Client: The target is a PAP/fibrillin family protein from an unclassified Cyanobium.

Target sequence: MGPASSLRQQLLHTLEQPERSQPGSLRALIESLEREQPADLTRQADLLPGVWQLRWSSGRGPEQLLGPWTESLQALDPAQGRALNLLRLRGPAGLGGQITVLAAIKPIGPQRLSLRFVRGGWSGPCLGSRPFELQRNLRQSFSAWLDVTVLDQALRICRGSAGTVYALTRHPLALSAIPWPSESD

Starting minibinder: MDFVDIFEKGLDMKEEIQEKNPGKSAFSRDDFDDIFAEALRSGDPYSIAVTIIVYAFYAAIFQFADPD

Predicted complex (target, then binder):
Amino acid sequence: MGPASSLRQQLLHTLEQPERSQPGSLRALIESLEREQPADLTRQADLLPGVWQLRWSSGRGPEQLLGPWTESLQALDPAQGRALNLLRLRGPAGLGGQITVLAAIKPIGPQRLSLRFVRGGWSGPCLGSRPFELQRNLRQSFSAWLDVTVLDQALRICRGSAGTVYALTRHPLALSAIPWPSESD
Amino acid sequence: MDFVDIFEKGLDMKEEIQEKNPGKSAFSRDDFDDIFAEALRSGDPYSIAVTIIVYAFYAAIFQFADPD
């Protein structure tokens, strides 16, 4: 085990702290891990399933404007060929909800997943006897890919199709608790 | 106007942005600022609410698939 195990521990500690500090050193830690312990989905497929929480990204995308009021999660269920991106929004007195986007996913290389986003919606709190849900097929599906460059039980590093780096930690929510939308209206 | 109408208009606005920008698959902060400024100039609370929902959708889509 060696320097990569120490780097992984340092990265995990930094990612789970409330403050965001040292962006340059975080990127350097990520790049060192990618060199020393690259992911291989042909051997590590059993580590991919689960709910992952976005902790850091190198991009300046729109998700950074929603900051502390949101929690960005990606549920991966490769056995069913699906993923769900969830943008959970805080609400007063348990009135929060979440925007969901469903994707079909497929491994297309030793580090690469293809994604096709097909359905968007809202999954809200229960109001009365049933949960509030609104789900619609997207008129235009959107295709992308994602390289999983580092993967273990607690940590996932990805690079998106534009080269943006994403660092995620495993979330305790079970896949069975995910509000997977039905496949059609 | 209810949430369903606002949500569906948000989806339509996403398609409209992509149609006007066929090579663009990411929605940047600058794009949001331009759309939001137009909604604010209109003074229409419905347009402002739709713009916020479109932005949240782009954030949810592009968490892991951001073009250059």
């Amino acid at each position: 085990m060696g320097p990569a195990s120490s780097l992984r521990q340092q990265l995990l500690h930094t990612l789970e702290q409330p403050e965001r500090s040292q962006p340059g050193s975080l990127r350097a830690l990520i790049e060192s891990l990618e060199r020393e312990q690259p992911a291989d989905l042909t051997r590590q497929a059993d580590l991919l399933p689960g709910v992952w929480q976005l902790r850091w990204s190198s991009g300046r995308g729109p998700e950074q404007l929603l900051g502390p009021w949101t929690e960005s999660l990606q549920a991966l269920d490769p056995a069913q060929g699906r993923a769900l991106n969830l943008l959970r929004l805080r609400g007063p007195a348990g009135l929060g909800g979440q925007i969901t986007v469903l994707a079909a996913i497929k491994p297309i290389g030793p580090q690469r997943l293809s994604l096709r986003f097909v359905r968007g919606g809202w999954s809200g709190p229960c109001l009365g006897s049933r949960p509030f849900e609104l789900q619609r097929n997207l008129r235009q599906s959107f295709s992308a890919w994602l390289d999983v460059t580092v993967l273990d039980q607690a940590l996932r590093i990805c690079r998106g199709s534009a080269g943006t780096v994403y660092a995620l930690t495993r979330h305790p929510l079970a896949l069975s608790a995910i509000p997977w939308p039905s496949e059609s209206d | 106007m209810d949430f369903v109408d606002i949500f569906e208009k948000g989806l339509d606005m996403k398609e409209e942005i992509q149609e006007k920008n066929p090579g663009k698959s990411a929605f940047s902060r600058d794009d949001f600022d331009d759309i939001f400024a137009e909604a604010l100039r209109s003074g229409d609370p419905y347009s402002i609410a739709v713009t916020i929902i479109v932005y949240a959708f782009y954030a949810a889509i592009f968490q892991f698939a951001d073009p250059d």

Consultant: All structures and effects of edits here come from computed predictions of the interface, not from measurements.

Client: The first step is p.Glu15Leu, in the binder's first helix. Glu15 lies against target Arg139 and forms a salt bridge with it. What happens?

Consultant: The edit is predicted to be tolerated, without gain, so the starting design remains the running best. Leu15 touches target Leu138, and this nonpolar contact may offset the loss of the bridges from binder Glu15 and Asp12 to Arg139.

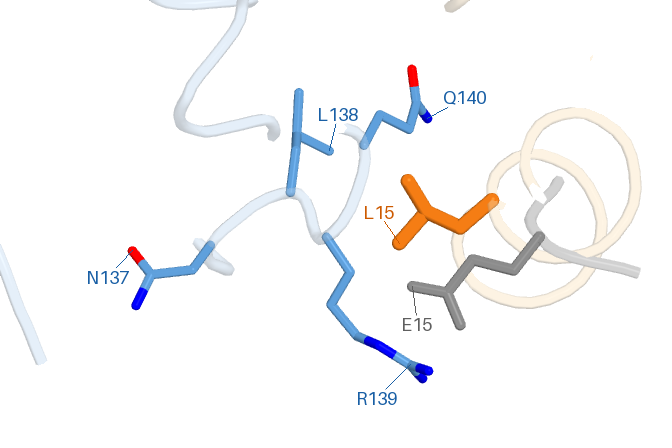
The edit p.Glu15Leu, with the old side chain gray, the new one orange, and target residues, including Leu138 and Arg139, blue. In every panel, a dashed line is a polar contact in that particular model; the discussion ignores those that don't recur across predictions.

Client: What about p.Glu8Gly? Glu8, in the same helix, pairs with target Arg136.

Consultant: The calculation disfavors it and gives no reliable binding position. Glycine removes the charge and tends to loosen helices, and either effect could matter.

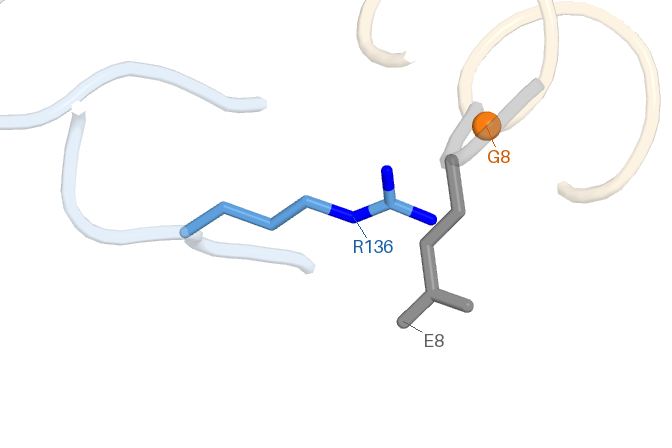
The edit p.Glu8Gly beside target Arg136.

Client: And p.Glu15Lys, again replacing the partner of target Arg139?

Consultant: This is predicted to be damaging, and the binder's placement becomes uncertain. Since leucine is tolerated here, repulsion between lysine and arginine is a likelier cause than the missing bridge.

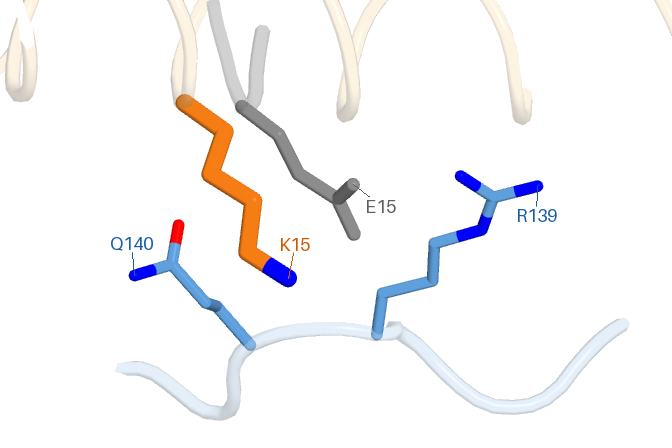
The p.Glu15Lys variant laid onto the earlier pose, near target Arg139 and Gln140.

Client: In the third helix, p.Phe62Tyr alters a residue that touches target Phe142 and makes a backbone hydrogen bond to target Tyr166.

Consultant: It is strongly favored by the calculation and becomes the running best. Tyr62 keeps that bond and now meets target Leu54, Asn85 and Tyr166. The binder shifts, bringing its Gln18 onto Phe142, while its Asp12 replaces Glu8 as the partner of target Arg136. The added hydroxyl may suit the ring's partly polar surroundings, though the repositioning could also contribute.

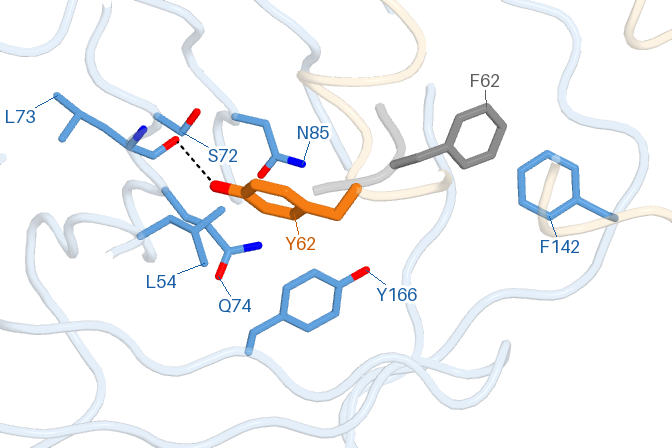
The edit p.Phe62Tyr among target Leu54, Asn85, Phe142 and Tyr166.

Client: How does p.Arg29Glu fare? Arg29, in the second helix, only grazes target Arg60.

Consultant: It is predicted to be severely damaging. Glu29 settles against target Leu65 and the binder moves, losing the Gln18 contact with target Phe142 and a backbone hydrogen bond from its Gly23 to target Ser141. Charge alone would suggest a gain near Arg60, but no salt bridge appears, and the movement may be the cost.

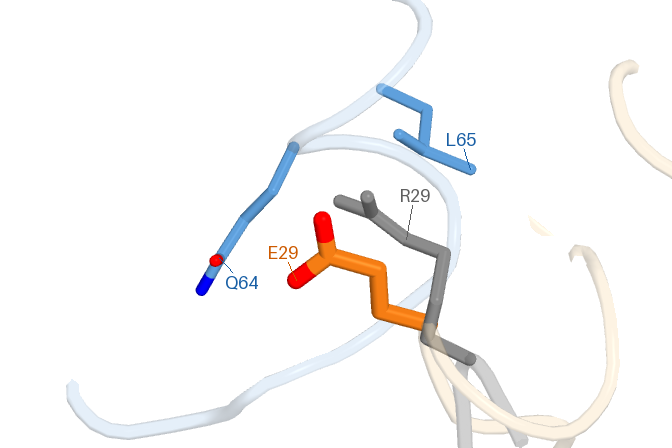
The edit p.Arg29Glu near target Gln64 and Leu65, with the old binder laid onto the new pose.

Client: The next step combines p.Glu15Gln, p.Gln18Leu, p.Pro22Asp and p.Ala26Val. Glu15 touches target Leu138 and bonds to the Arg139 backbone, and Gln18 rests on target Phe142. Pro22 and Ala26 skim target Ser141 and Ala162, respectively.

Consultant: The calculation strongly disfavors the set. The binder shifts, and none of the new residues holds a consistent contact. Losing the grip on this stretch of the target probably hurts, but no single edit can be blamed.

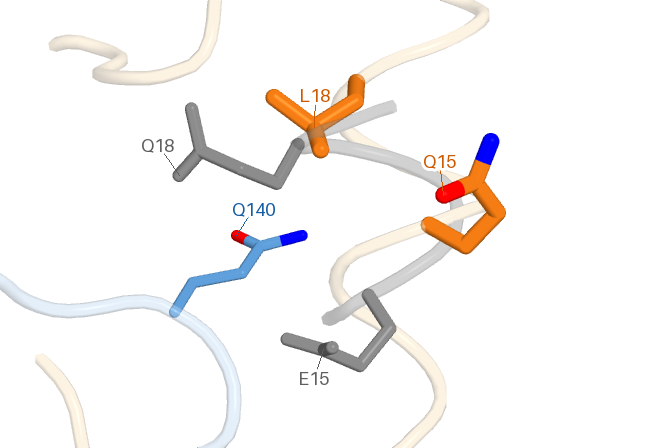
The edits p.Glu15Gln and p.Gln18Leu near target Gln140, with the old binder laid onto the new pose.

Client: What of p.Phe3Tyr? Phe3, early in the first helix, sits against target Trp122, Phe132 and Leu134.

Consultant: It is disfavored by the calculation. Tyr3 retains Trp122 and Phe132 but leaves Leu134 as the binder moves. The hydroxyl may fit this nonpolar patch poorly, at least in this design.

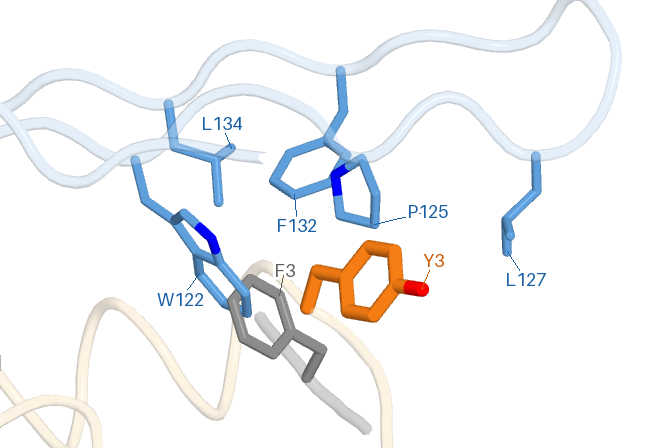
The edit p.Phe3Tyr with target Trp122, Phe132 and Leu134.

Client: And p.Ala59Ile, in the third helix, where alanine touches target Pro62?

Consultant: Heavy damage is predicted. Ile59 also reaches target Glu63, Leu66 and Leu87, but the binder is displaced, losing hydrogen bonds to the backbone of target Arg139 and Ser141. A small side chain here probably lets the helix seat closely.

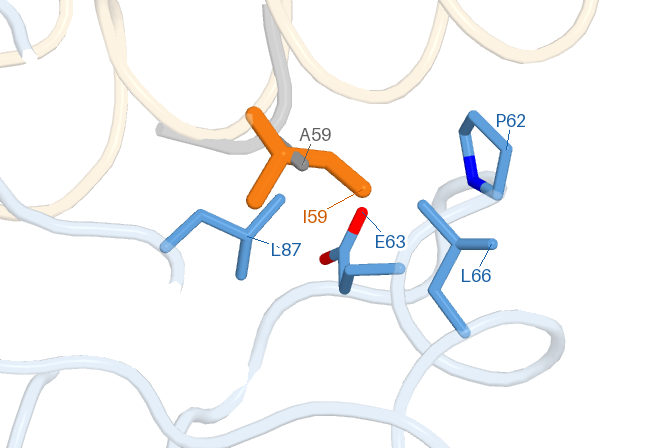
The edit p.Ala59Ile among target Pro62, Glu63, Leu66 and Leu87.

Client: Now p.Phe3Tyr comes with p.Lys14Leu, p.Val54Ala and p.Ala56Leu. Phe3 touches target Trp122, Phe132 and Leu134, and Lys14 brushes target Leu138. In the third helix, Val54 has no regular partner and Ala56 meets target Ile99.

Consultant: The combination is predicted to be advantageous, and all four edits enter the running best. With the binder shifted, Leu14 rests on target Phe142, and Leu56 spans target Leu66, Leu87 and Ile99. Tyr3 meets target Trp122, Ser129 and Phe132, while Ala54 makes no lasting contact. The leucines' hydrophobic packing may explain the gain, given that tyrosine alone is disfavored, but neither is isolated.

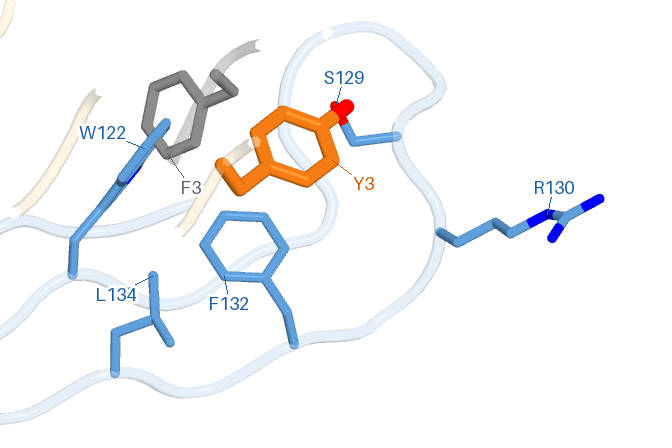
The edit p.Phe3Tyr with target Trp122, Ser129 and Phe132.

Client: Next are p.Phe7Leu, p.Asp12Glu, p.Leu56Tyr and p.Ala60Pro. Phe7 covers the target strands at Gly120 to Trp122 and Leu134 to Arg136, and Asp12 pairs with target Arg136 and Arg139. Leu56 has the contacts just described, and Ala60's backbone bonds to target Asn85.

Consultant: Together they are strongly disfavored by the calculation, leaving no dependable arrangement to inspect. Proline could distort the helix, tyrosine could crowd its site, or the Phe7 ring could be missed. These possibilities cannot be separated.

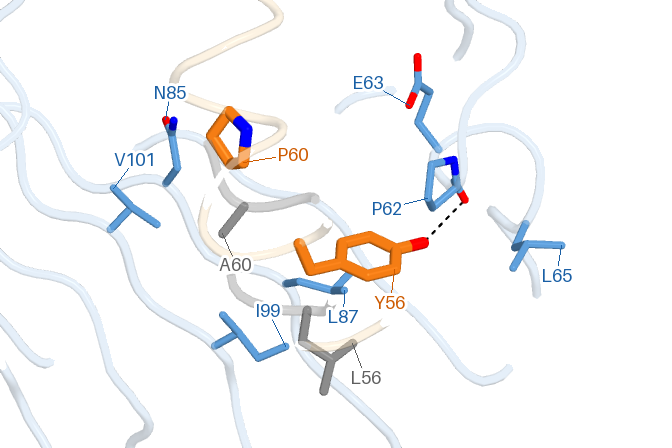
The edits p.Leu56Tyr and p.Ala60Pro near target Pro62, Asn85, Leu87 and Ile99.

Client: What does p.Asp33Glu do? Asp33, in the second helix, has no consistent target contact.

Consultant: It is predicted to be neutral, and the running best stands. Glu33 likewise finds no partner, as seems reasonable for a similar residue outside the interface.

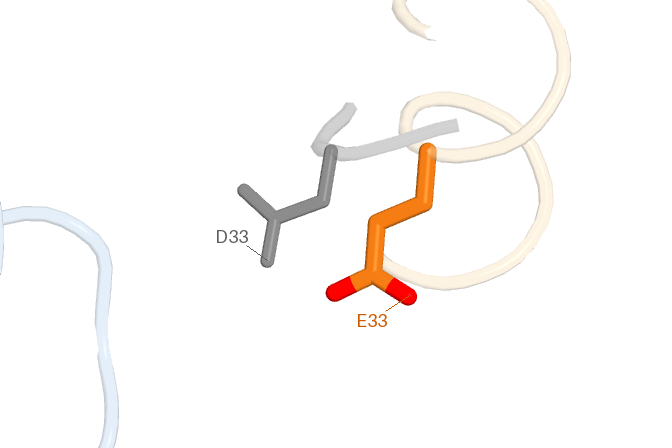
The edit p.Asp33Glu, with no target residue near enough to draw.

Client: Consider p.Val4Phe, p.Glu15Tyr, p.Tyr55Phe and p.Gln63Leu. Val4 touches target Leu134, and Glu15 now bridges target Arg136 and Arg139. Tyr55 lies on target Pro62, Leu65 and Leu66, and Gln63 hydrogen-bonds to target Ser72.

Consultant: This step is predicted to be very damaging. Tyr15 lacks the salt bridges, Phe55 leaves Leu66, and Leu63 trades the Ser72 bond for a backbone bond to target Asn85. Phe4 reaches target Phe132, while binder Tyr3 loses its packing. Lost polar contacts and competition between neighboring rings are both plausible causes.

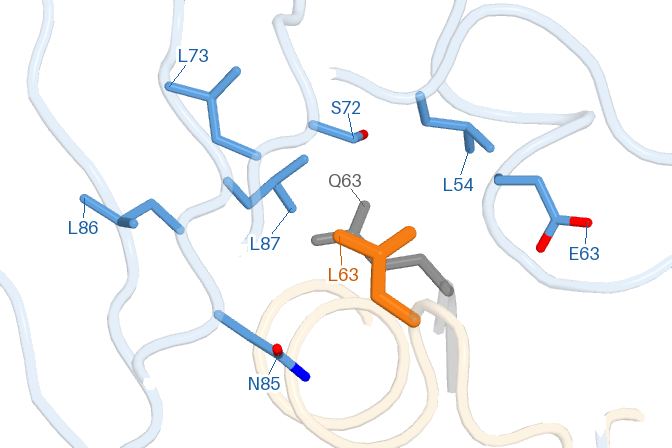
The edit p.Gln63Leu near target Ser72 and Asn85.

Client: How about p.Glu8Asp, p.Phe57Gln, p.Gln63Gly and p.Phe64His? Glu8 again pairs with target Arg136, and Gln63 bonds to target Ser72. Phe57 covers target Ile99, Val101, Gly120 and Gly121, while Phe64 contacts target Leu54, Ser72, Leu73, Gln74, Asn85 and Leu168.

Consultant: The calculation disfavors them by a wide margin. Gln57 and Gly63 hardly reach the target, although His64 bonds to Ser72 and the Leu73 backbone, and Asp8 makes a backbone bond to Arg136. Reduced hydrophobic packing along the third helix may be responsible, though the edits are confounded.

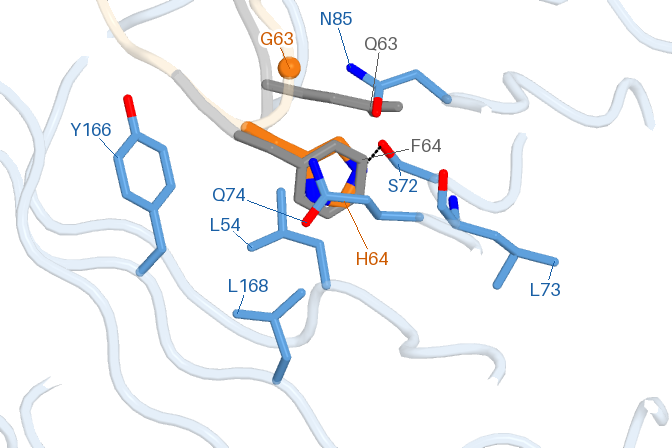
The edits p.Phe64His and p.Gln63Gly among target Ser72, Leu73, Gln74 and Asn85.

Client: And p.Phe64Met alone, replacing that same ring at the end of the third helix?

Consultant: Methionine is favored by the calculation and joins the running best. It keeps target Gln74 and Asn85 and reaches target Leu115 and Phe117. Its flexible chain may enter a hydrophobic recess that the rigid ring cannot. Binder Glu19 also gains a salt bridge to target Arg139.

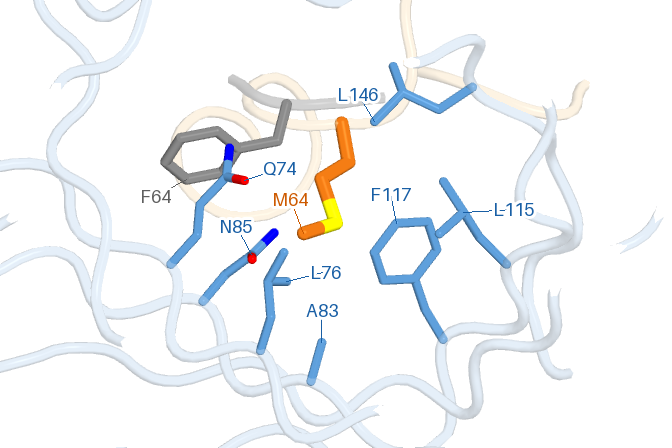
The edit p.Phe64Met with target Gln74, Asn85, Leu115 and Phe117.

Client: What about p.Glu8Asp by itself, shortening the partner of target Arg136?

Consultant: It is predicted to be tolerated, with no advantage, and is not kept. Asp8 preserves the salt bridge and adds a backbone hydrogen bond to Arg136, so either acid seems to serve.

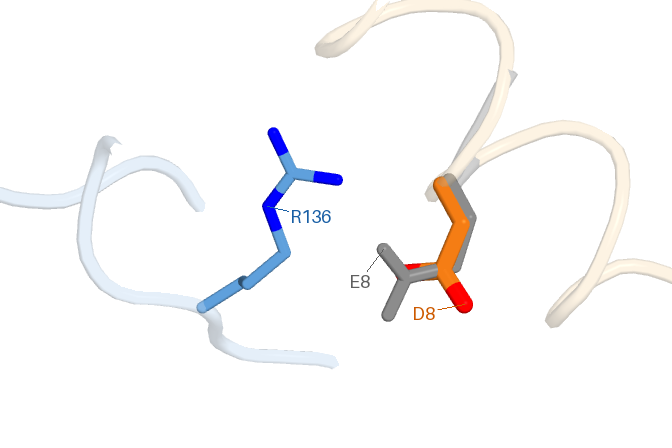
The edit p.Glu8Asp beside target Arg136.

Client: Then p.Ala60Leu? Ala60 touches target Val101 and bonds through its backbone to target Asn85.

Consultant: The calculation disfavors it. Leu60 keeps both contacts and spreads onto target residues including Leu87 and Ile99, but binder Leu56 loses Leu87 and binder Tyr55 loses target Leu66. The extra bulk probably packs at its neighbors' expense.

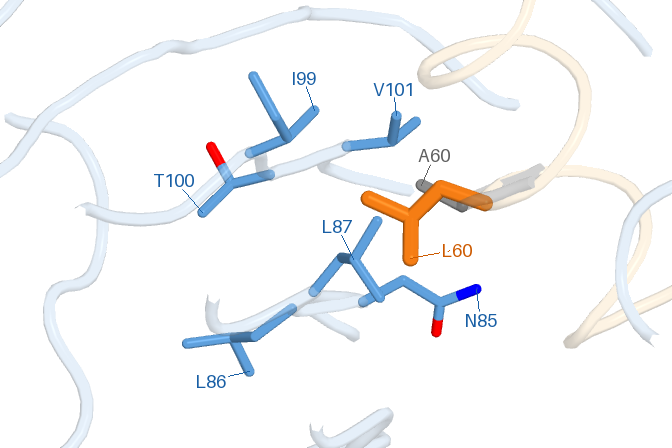
The edit p.Ala60Leu among target Asn85, Leu87, Ile99 and Val101.

Client: And p.Arg29Gln? Arg29 now lies against target Leu65 and the like-charged Arg60, and bonds to the backbone of target Gly61.

Consultant: Little change is predicted, so arginine stays. Gln29 only skims target Arg60, Gly61 and Pro62. Relief from repulsion may balance the lost contacts.

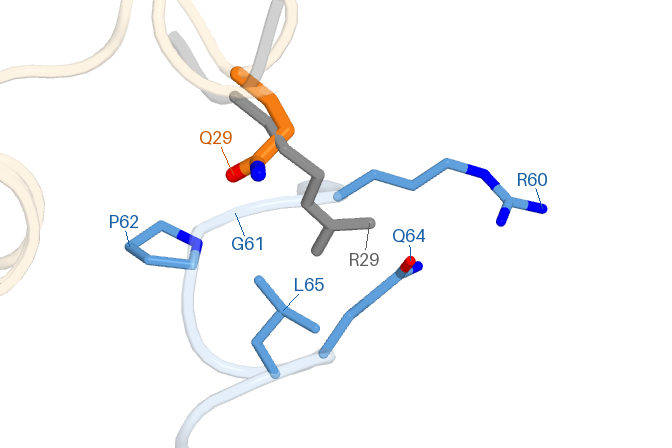
The edit p.Arg29Gln near target Arg60, Gly61 and Pro62.

Client: Which design is best overall?

Consultant: The one carrying p.Phe3Tyr, p.Lys14Leu, p.Val54Ala, p.Ala56Leu, p.Phe62Tyr and p.Phe64Met. The calculation strongly favors it over the start and models its interface with confidence.

Final sequence: MDYVDIFEKGLDMLEEIQEKNPGKSAFSRDDFDDIFAEALRSGDPYSIAVTIIAYLFYAAIYQMADPD

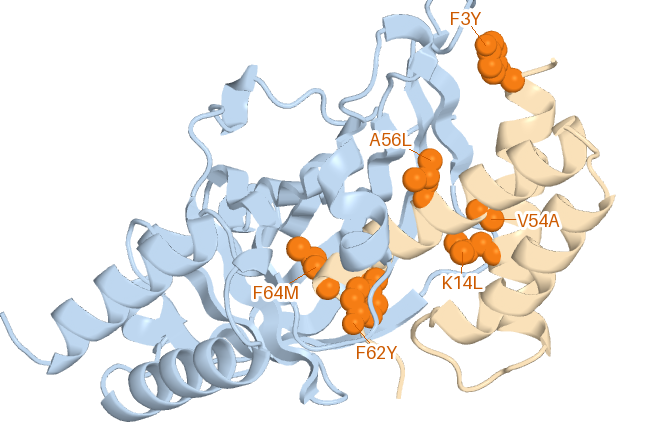
The final complex, with the target pale blue, the binder pale orange and the changed side chains as orange spheres.

Client: What does this target want from a binder?

Consultant: The predictions favor a largely hydrophobic third helix, with tyrosine at binder position 62 beside target Tyr166 and methionine at 64 reaching target Leu115 and Phe117. Single edits support both. Binder Leu56 and Phe57 cover the patch around target Ile99, and binder Gln63 adds hydrogen bonds, though their evidence comes from combined edits. Alanine is preferred to the bulkier residues tried at 59 and 60.

On the first helix, the favored design places aromatic rings at 3 and 7 against target Trp122, Leu14 and Gln18 against target Phe142, and acids at 8, 12, 15 and 19 facing target Arg136 and Arg139. The predictions argue against glycine at binder position 8, lysine at 15 and glutamate at 29, and support tyrosine at 3 only with its accompanying edits. They also warn against larger side chains that gain local contacts while disturbing the rest of the interface.